The target was the response regulatory domain of protein-glutamate methylesterase/protein-glutamine glutaminase 2 from Albidiferax ferrireducens.

Target sequence: MVVDDSAVVRQVVAGLLADDPAIEVIAAVADPILAIARMKVQWPDVFVLDIEMPRMDGITFLKKIMAERPTPVVICSTLTEKGAQTSMAALSAGAVAIITKPKLGLKQFLVDASDD

Starting minibinder sequence: GAYDLDDKADKELIRAGLKIADKILKSMADQIKNEDSEDSKEAVRAYRNFKKAYEALLASDEGFEEDFREIQKNTAEFYNAMRRRLQRLLRAQ

Predicted starting complex, target first:
């Protein structure tokens, strides 16, 4: 399951995983509330989780997952100093790995800054 | 952490999560591997070290905890190298 408030990140991550027949993206959701609803229908084998979501911070959501049913979580974070600190805390809380948000977001950021 | 690293089922869960991480990190590393900058080279090296530890963890239960900690270390190093790379690109604008 992919949990990230960016439609671009959800699309890019789902696309990267779609070419492997052993991997099925059962859901890609914008926020933790939608993720919780979908988990009740089908608990995923792996989460890809945005650590910096506006409605519930990803550390809180990670701890909820690990308390209810320990499941592998790959943390996705922005390239900031706060993002780095939060991602290290996620590893201590049980996340298996950290990734950066896909490079497409970086290219979009540079293009947007150029237009401004 | 939350996993029992001596539990075979928890090891298989960790392997499943790391497969997802490998696919994503490989894509990011491939996008920058031809850049001639120190930060991009550091990120690619961190990915290669991640991959080596991940393959060792897949091949054997021996040293699983050490391999897993090495994996976590290298995902953090990759992240920090990519952060430094972004900071340099922003200054160039």
């Amino acid at each position: 399951m992919v949990v990230d408030d960016s439609a671009v990140v959800r699309q890019v991550v789902a696309g990267l995983l779609a070419d492997d027949p052993a991997i099925e993206v059962i859901a890609a959701v914008a926020d933790p509330i939608l993720a919780i609803a979908r988990m009740k229908v089908q608990w995923p084998d792996v989460f890809v989780l945005d650590i910096e979501m506006p409605r519930m911070d990803g550390i809180t959501f990670l701890k909820k997952i690990m308390a209810e049913r320990p499941t592998p979580v790959v943390i996705c974070s922005t390239l900031t100093e706060k993002g780095a600190q939060t991602s290290m805390a996620a590893l201590s809380a049980g996340a298996v790995a950290i990734i950066t948000k896909p490079k497409l977001g970086l290219k979009q950021f540079l293009v947007d800054a150029s237009d401004d | 952490g939350a996993y029992d690293l001596d539990d075979k089922a928890d090891k298989e869960l960790i392997r499943a999560g790391l497969k997802i991480a490998d696919k994503i990190l490989k894509s990011m590393a491939d996008q920058i591997k031809n850049e001639d900058s120190e930060d991009s080279k550091e990120a690619v090296r961190a990915y290669r070290n991640f991959k080596k530890a991940y393959e060792a963890l897949l091949a054997s239960d021996e040293g699983f905890e050490e391999d897993f900690r090495e994996i976590q270390k290298n995902t953090a190093e990759f992240y920090n190298a990519m952060r430094r790379r972004l900071q340099r690109l922003l200054r160039a604008q």

All structures and effects on binding described here were computed, and none has been tested by experiment.

The first mutant changed the binder's Ser27 to Met in helix 1 and Arg83 to Met in helix 3. Ser27 had touched target Leu16, while Arg83 had lain along the target's Leu79, Thr80 and Glu81. The pair was predicted to be tolerated without a gain, so the starting design remained the current lead. Met27 reached target Val12 as well as Leu16, and Met83 traded target Glu81 for Ala84. Either these added nonpolar contacts mattered little, or the two mutations offset each other.

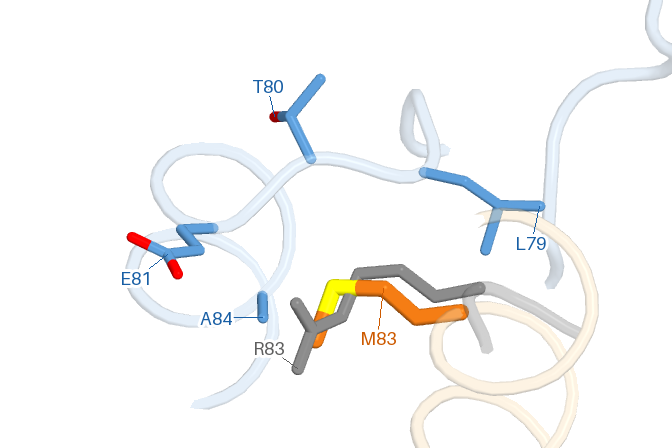
Arg83 to Met, with the old side chain in gray, the new one in orange, and target Leu79, Thr80, Glu81 and Ala84 in blue. These views use one predicted model apiece and draw its polar contacts as dashes; the text follows the consensus of the predictions, so the two can differ.

Ile20 to Val shortened a helix 1 side chain that had rested against target Leu17, Ile23 and Val46. Predicted affinity increased, and this mutant became the current lead. Val20 kept target Leu17 and Val46 but no longer reached Ile23. Valine has isoleucine's branch near the backbone with one carbon fewer, so it may have fitted this hydrophobic patch with less crowding.

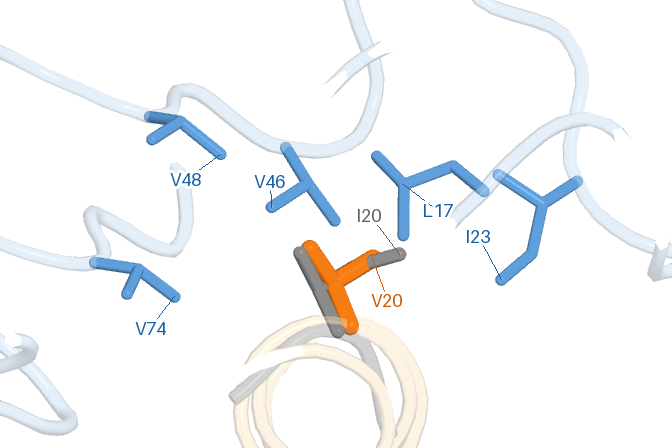
Ile20 to Val beside target Leu17, Ile23 and Val46.

Leu13 to Val was then combined with Gly17 to Lys, both in helix 1. Leu13 had leaned on target Pro72, and Gly17 had only grazed target Val46, Pro72, Val74 and Val96. The mutant scored far below the current lead. It could not be placed reliably on the target, leaving no new contacts to interpret. A long, charged lysine plausibly had no room where glycine had faced a nonpolar surface, although the mutation at position 13 may have contributed.

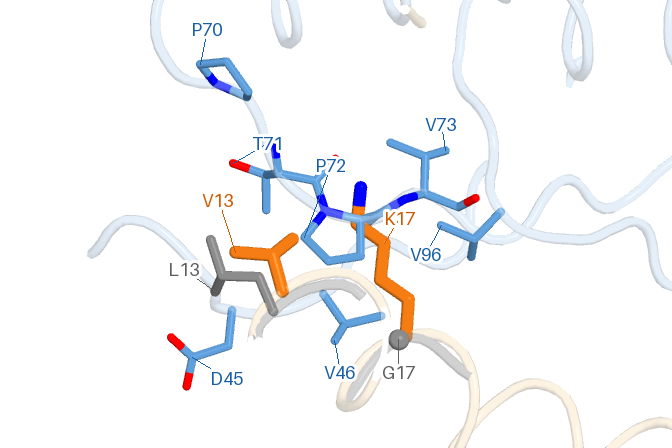
Gly17 to Lys and Leu13 to Val, overlaid on the earlier design's pose near target Val46, Pro72 and Val96.

The next mutant carried Lys19 to Gly in helix 1 and Gln72 to Ser in helix 3. Lys19 had formed a salt bridge with target Asp20 and touched Ile23. Gln72 had contacted target Leu91 and hydrogen-bonded to the backbone there and at Ala95. Predicted affinity was essentially unchanged, and the current lead stayed. Gly19 made no lasting contact and Ser72 only skimmed the target, while binder Arg83 gained a salt bridge to target Glu81. The lost polar contacts may have been worth little, as often happens when water competes for them.

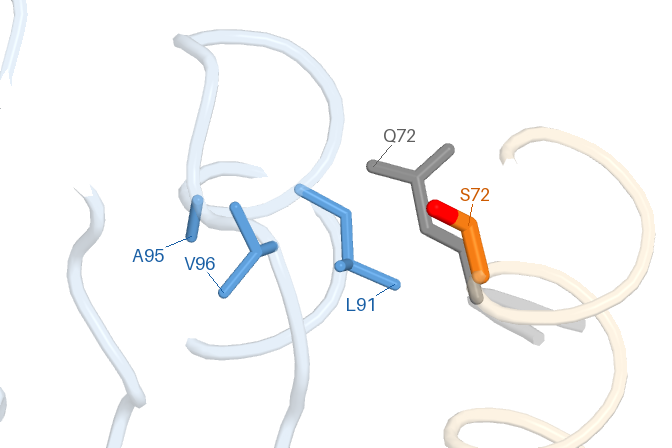
Gln72 to Ser near target Leu91, Ala95 and Val96.

Met28 to Leu altered a helix 1 residue that had touched Ile99 and Thr100 on a target strand. The mutant came out level in the prediction and was not kept. Leu28 met target Phe109 instead, so one modest contact surface seemed to have been exchanged for another of similar value.

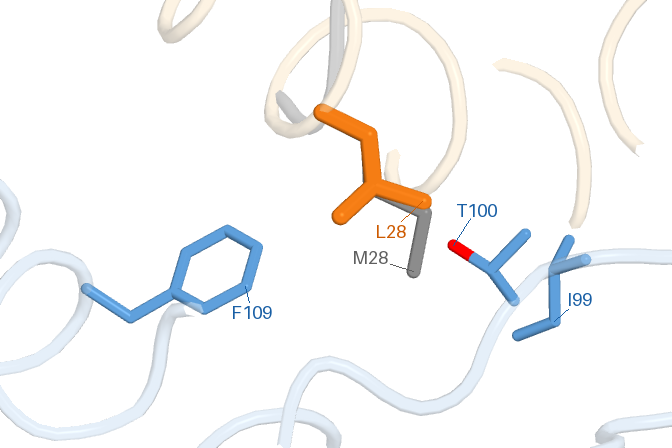
Met28 to Leu with target Ile99, Thr100 and Phe109.

In the binder's N-terminal loop, Ala2 to Pro accompanied Tyr3 to Phe. Ala2 had touched target Met66. Tyr3 had covered target Met66, Pro70, Thr71 and Pro72, with a hydrogen bond to the Thr71 backbone. This mutant scored far above the current lead and replaced it. Pro2 added a contact with target Gly94, and Phe3 kept the same neighbors without the hydrogen bond. Proline restricts the backbone and may have steadied the loop, while phenylalanine may have better suited the largely nonpolar patch. Their contributions could not be separated.

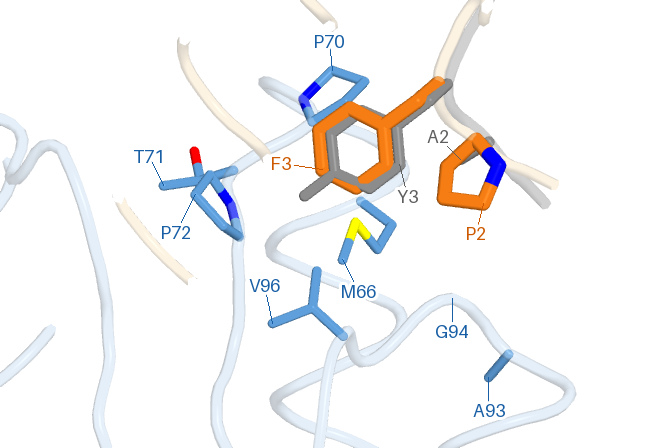
Tyr3 to Phe and Ala2 to Pro against target Met66, Pro70, Thr71, Pro72 and Gly94.

Gly17 to Ala was paired with Tyr79 to Phe in helix 3. Gly17 had made only glancing contacts, whereas Tyr79 had nestled among target Ser77, Thr78, Leu79, Gly83, Ala84 and Ile98, hydrogen-bonding to the backbone of Thr78 and Ala84. The combination was predicted to be damaging. Phe79 kept the ring contacts and added target Thr100, but lacked the hydroxyl for those bonds. Ala17 pressed on target Val46 and Pro72, and binder Val20 lost touch with Val46. Either the missing hydrogen bonds or crowding beneath helix 1 could have been responsible.

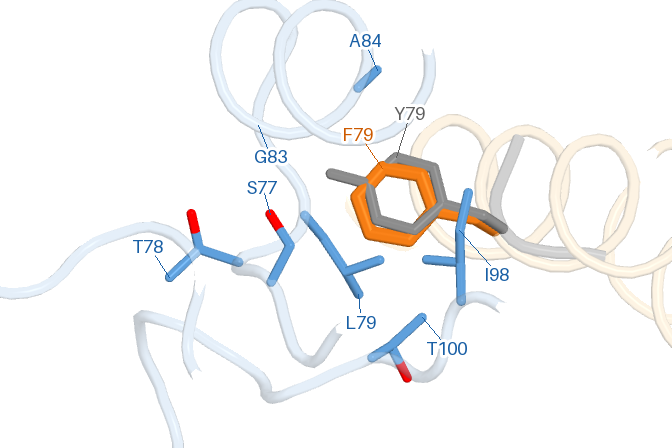
Tyr79 to Phe among target Thr78, Leu79, Ala84 and Ile98.

Val20 to Leu enlarged the binder side chain facing target Leu17 and Val46. Predicted affinity decreased, and valine was retained. Leu20 touched the same two residues, so its contacts alone did not explain the loss. Since both isoleucine and leucine had fared worse than valine, this site probably had room only for a compact side chain.

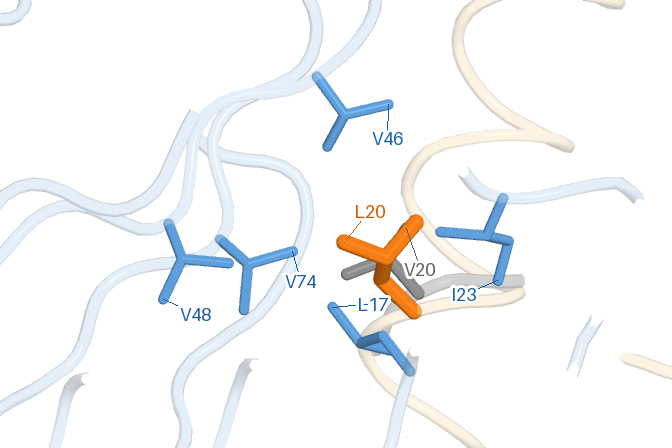
Val20 to Leu beside target Leu17, Ile23 and Val46.

Two helix 1 alanines changed together, Ala16 to Gly and Ala21 to Ile. Ala16 had just brushed target Val46, and Ala21 had sat against target Val74. The mutant came out far behind in the prediction. Gly16 remained marginal and Ile21 added target Ala97, but binder Phe3, Leu18 and Gln72 lost their packing against target Met66, Val96 and Leu91, respectively. Such scattered losses suggested that the bulky isoleucine had shifted the binder, though glycine could also have destabilized the helix.

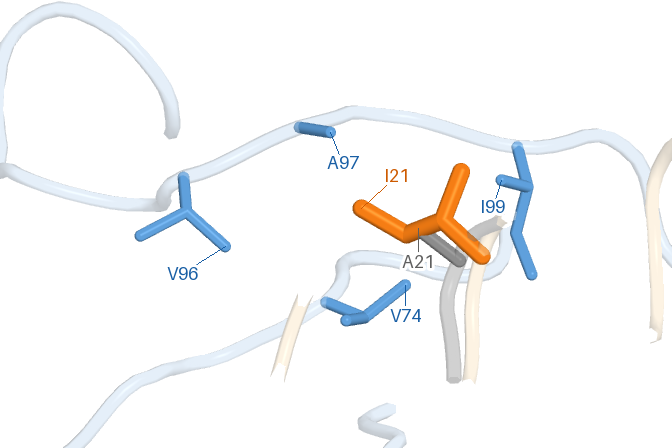
Ala21 to Ile near target Val74, Val96 and Ala97.

Lys23 to Tyr, in helix 1, came with Arg83 to Val. Lys23 had touched target Leu17 and Asp20 and formed a salt bridge with Asp19. Arg83 had stretched along target Leu79, Thr80 and Glu81, pairing with the glutamate's charge. Predicted affinity decreased sharply. Tyr23 spread over target Leu16, Leu17, Asp19 and Asp20, while Val83 reached only Leu79 and Thr80. Removing two positive charges next to acidic target residues was a likely cause, perhaps compounded by valine's low helix propensity.

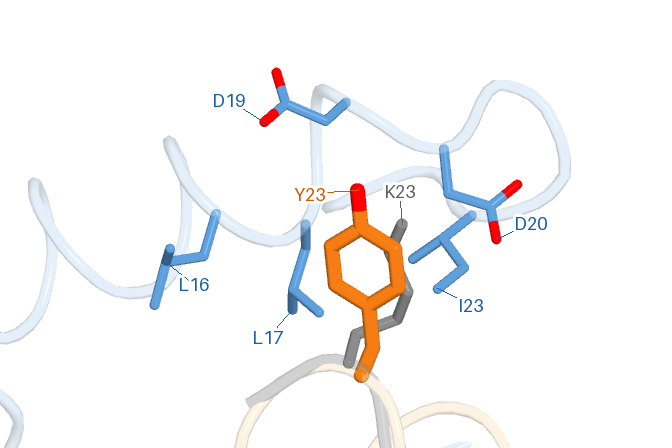
Lys23 to Tyr with target Leu16, Leu17, Asp19 and Asp20.

Met28 to Leu returned, now with Ala76 to Val in helix 3. In the current lead, Met28 had touched target Thr100 and Ala76 had touched target Met88. The pair was predicted to be advantageous, and both mutations were carried forward. Leu28 contacted target Thr100 and Pro102, Val76 stayed on Met88, and binder Ile24 gained target Val48. Because Leu28 alone had been neutral, fuller packing by Val76 was a reasonable explanation, although that earlier comparison had used a different lead.

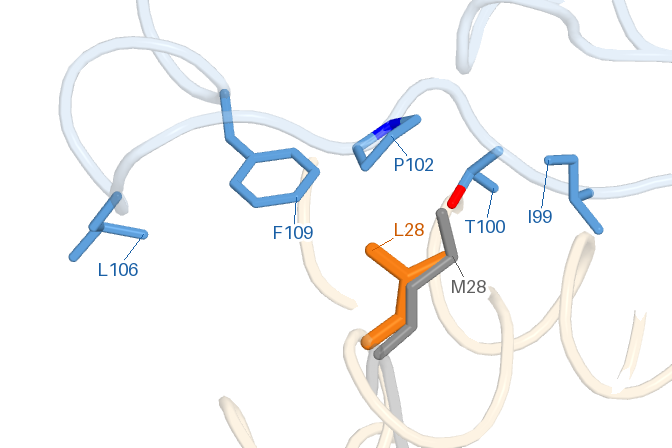
Met28 to Leu near target Thr100, Pro102 and Phe109.

Phe3 to Tyr was combined with Arg85 to Lys in helix 3. Phe3 had covered target Met66, Pro70, Thr71 and Pro72, while Arg85 had scarcely reached target Leu106. The mutant scored below the current lead. Tyr3 regained the hydrogen bond to the target's Thr71 backbone but packed only against Pro70, and Lys85 had no persistent partner. With position 85 so peripheral, the result suggested that broad ring contact at position 3 was worth more than that bond.

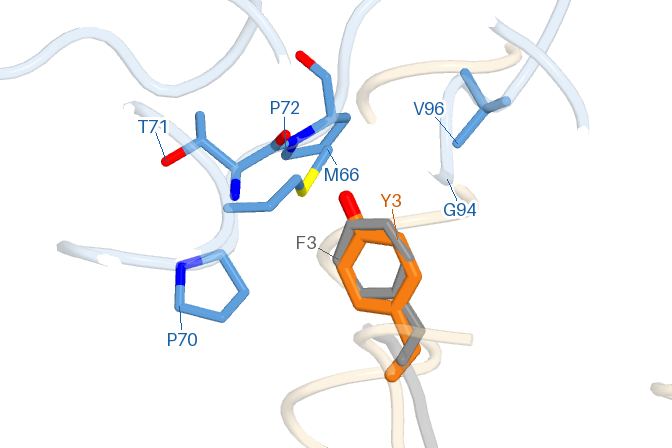
Phe3 to Tyr against target Met66, Pro70, Thr71 and Pro72.

Another mutant joined Arg83 to Ala with Gln93 to Phe at the binder's C-terminus. Arg83 had contacted target Leu79, Thr80 and Glu81, and Gln93 had lightly brushed target Leu110. It came out behind in the prediction. Ala83 retained only target Leu79, and Phe93 found no stable contact. Lost reach at position 83 seemed the likelier cause, since long methionine had been tolerated there and short valine had appeared in a damaging pair.

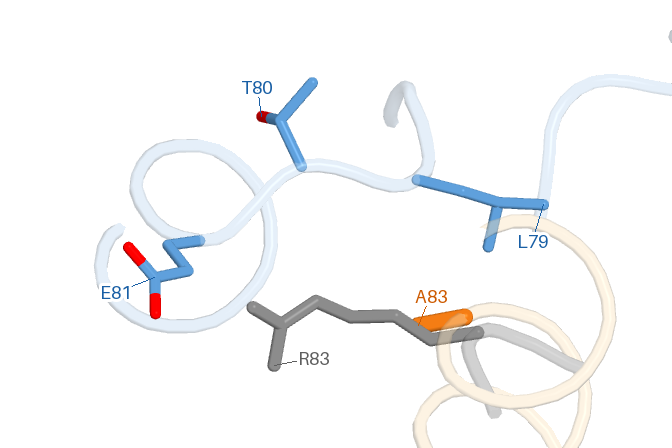
Arg83 to Ala beside target Leu79, Thr80 and Glu81.

Met82 to Thr put a small polar residue at a helix 3 position that had touched target Leu79. Predicted affinity held steady, and the mutation was not adopted. Thr82 kept that contact and hydrogen-bonded to target Thr100, which binder Tyr79 ceased to touch. The gain and loss may have roughly canceled.

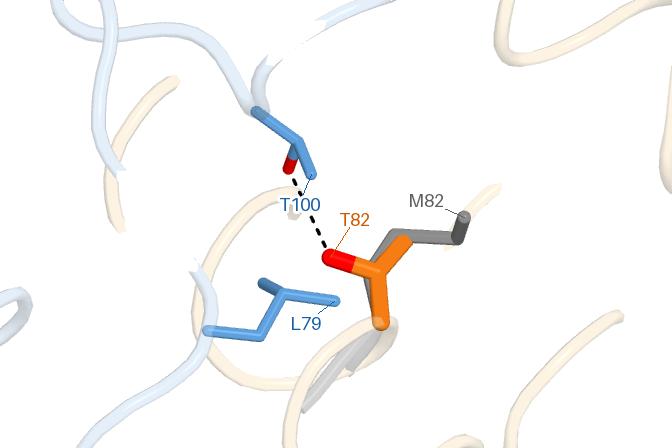
Met82 to Thr with target Leu79 and Thr100.

Tyr79 to Asp and Leu90 to Arg both fell in helix 3. Tyr79 had contacted target Thr78, Leu79, Ala84, Ile98 and Thr100 while making its backbone hydrogen bonds, and Leu90 had only skirted target Leu110 and Ala113. Together they were predicted to be damaging. Asp79 hydrogen-bonded to target Thr100 but lost all the ring's packing, and Arg90 just grazed target Lys103. Binder Leu28 and Thr75 also lost contacts. A short, charged side chain was probably a poor replacement for a ring in this partly hydrophobic pocket.

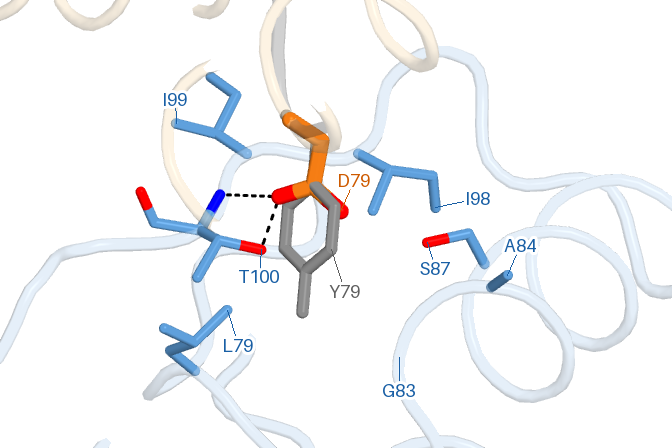
Tyr79 to Asp among target Leu79, Ala84, Ile98 and Thr100.

Leu18 to Met changed a helix 1 residue resting on target Val96. The mutant scored about level with the current lead, which was kept. Met18 touched the same valine, suggesting that either hydrophobic side chain could cover it adequately.

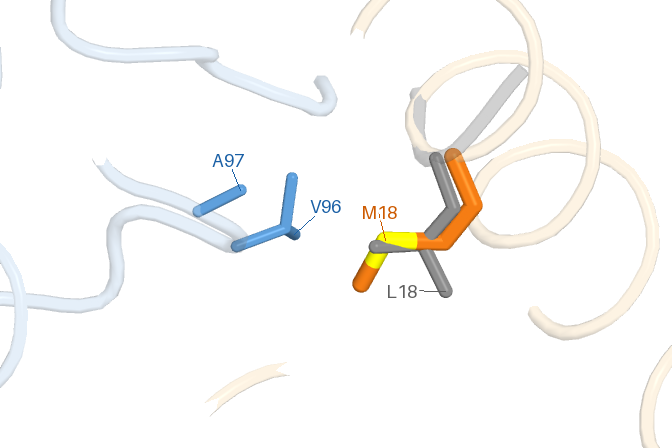
Leu18 to Met near target Val96 and Ala97.

Leu13 to Lys was tried with Ser27 to Tyr. Leu13 had leaned on target Pro72, and Ser27 on target Leu16. This mutant came out ahead in the prediction and became the current lead. Lys13 still touched target Pro72, presumably through the nonpolar part of its chain. Tyr27 spanned target Val12, Leu16 and Pro102 and hydrogen-bonded to the Lys103 backbone. That bridge between a target helix and loop was the likelier source of the gain, although neither mutation was tried alone.

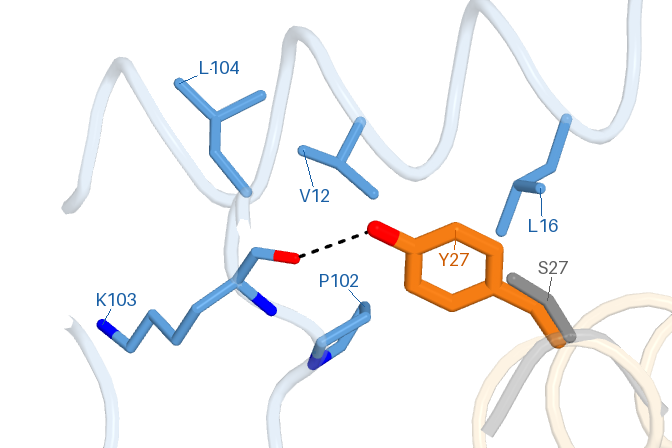
Ser27 to Tyr with target Val12, Leu16, Pro102 and Lys103.

Tyr79 to Trp enlarged the binder ring that had touched target Leu79, Ala84, Ile98 and Thr100 and bonded to the Thr78 and Ala84 backbone. It was predicted to be tolerated, with no advantage, so tyrosine stayed. Trp79 preserved the packing, added target Gly83 and hydrogen-bonded to target Ser77 instead. The pocket apparently accepted either aromatic side chain able to donate a hydrogen bond.

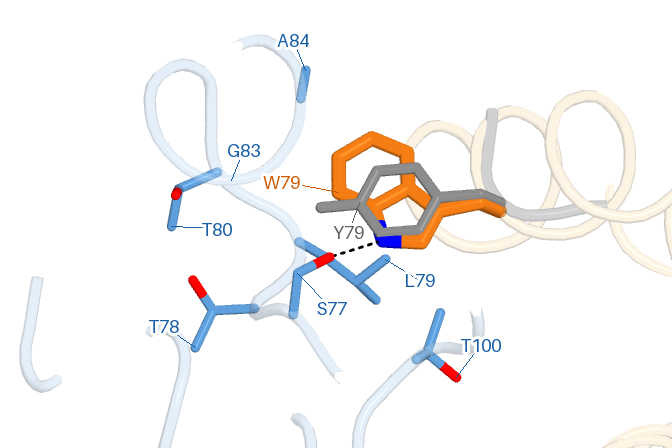
Tyr79 to Trp among target Ser77, Leu79, Gly83 and Ala84.

Ala16 to Leu was then paired with Tyr79 to Trp. Ala16 had hardly reached target Val46, and Tyr79 had occupied its pocket between target Leu79, Ala84, Ile98 and Thr100. Predicted affinity was about the same, leaving the current lead in place. Leu16 made fuller contact with target Val46 and Trp79 again bonded to target Ser77, but binder Leu86 lost target Leu110 and Ala113. Packing gained in one place may have been paid for in another.

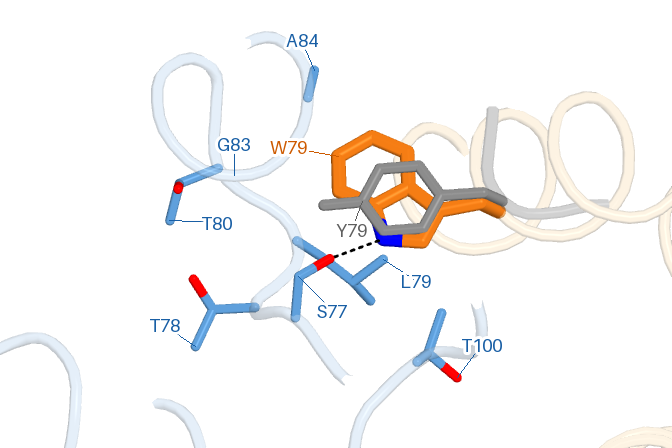
Tyr79 to Trp beside target Ser77, Thr78, Leu79 and Thr100.

The best design in the series therefore carried Ala2 to Pro, Tyr3 to Phe, Leu13 to Lys, Ile20 to Val, Ser27 to Tyr, Met28 to Leu and Ala76 to Val. It scored far above the starting design, and its interface was modeled with confidence.

Final minibinder sequence: GPFDLDDKADKEKIRAGLKVADKILKYLADQIKNEDSEDSKEAVRAYRNFKKAYEALLASDEGFEEDFREIQKNTVEFYNAMRRRLQRLLRAQ

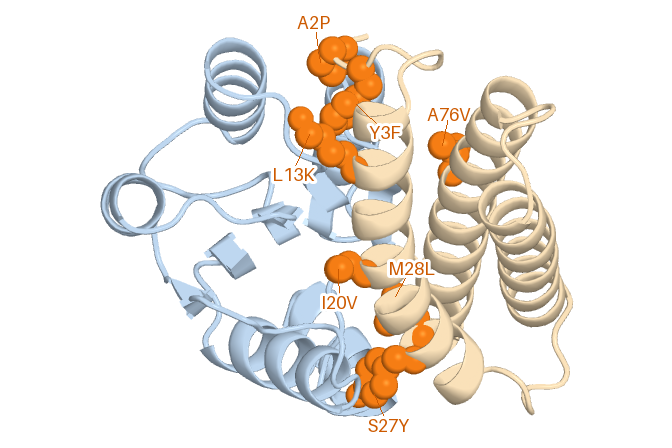
The whole final complex, with the target in pale blue, the binder in pale orange and side chains that differ from the start as orange spheres.

Overall, the predictions favored a mostly hydrophobic interface built from the binder's N-terminal loop and helices 1 and 3. In the loop, they favored Pro2 with Phe3 over the patch around target Met66 and Pro72. Along helix 1, they favored small residues facing target Val46 and Val74, namely Gly17, Val20 and Ala21, although only position 20 was varied alone. Hydrophobic residues at binder positions 18, 24, 25 and 28 covered the target's strands, and position 27 had room for a tyrosine reaching target Pro102 and Lys103. On helix 3, the preferred designs had Val76 against target Met88 and a hydrogen-bonding aromatic, Tyr or Trp, at position 79. They also kept Lys23 near the target's aspartates and a long side chain at position 83 near target Glu81.

The predictions argued against enlarging binder position 20 and, on the weaker evidence of paired mutations, against bulk at 17 or 21, tyrosine at 3 or 23, loss of the ring or its hydrogen-bond donor at 79, and short side chains at 83. An added hydrogen bond or contact did not by itself raise predicted affinity, and how well each side chain fitted its site appeared to matter more.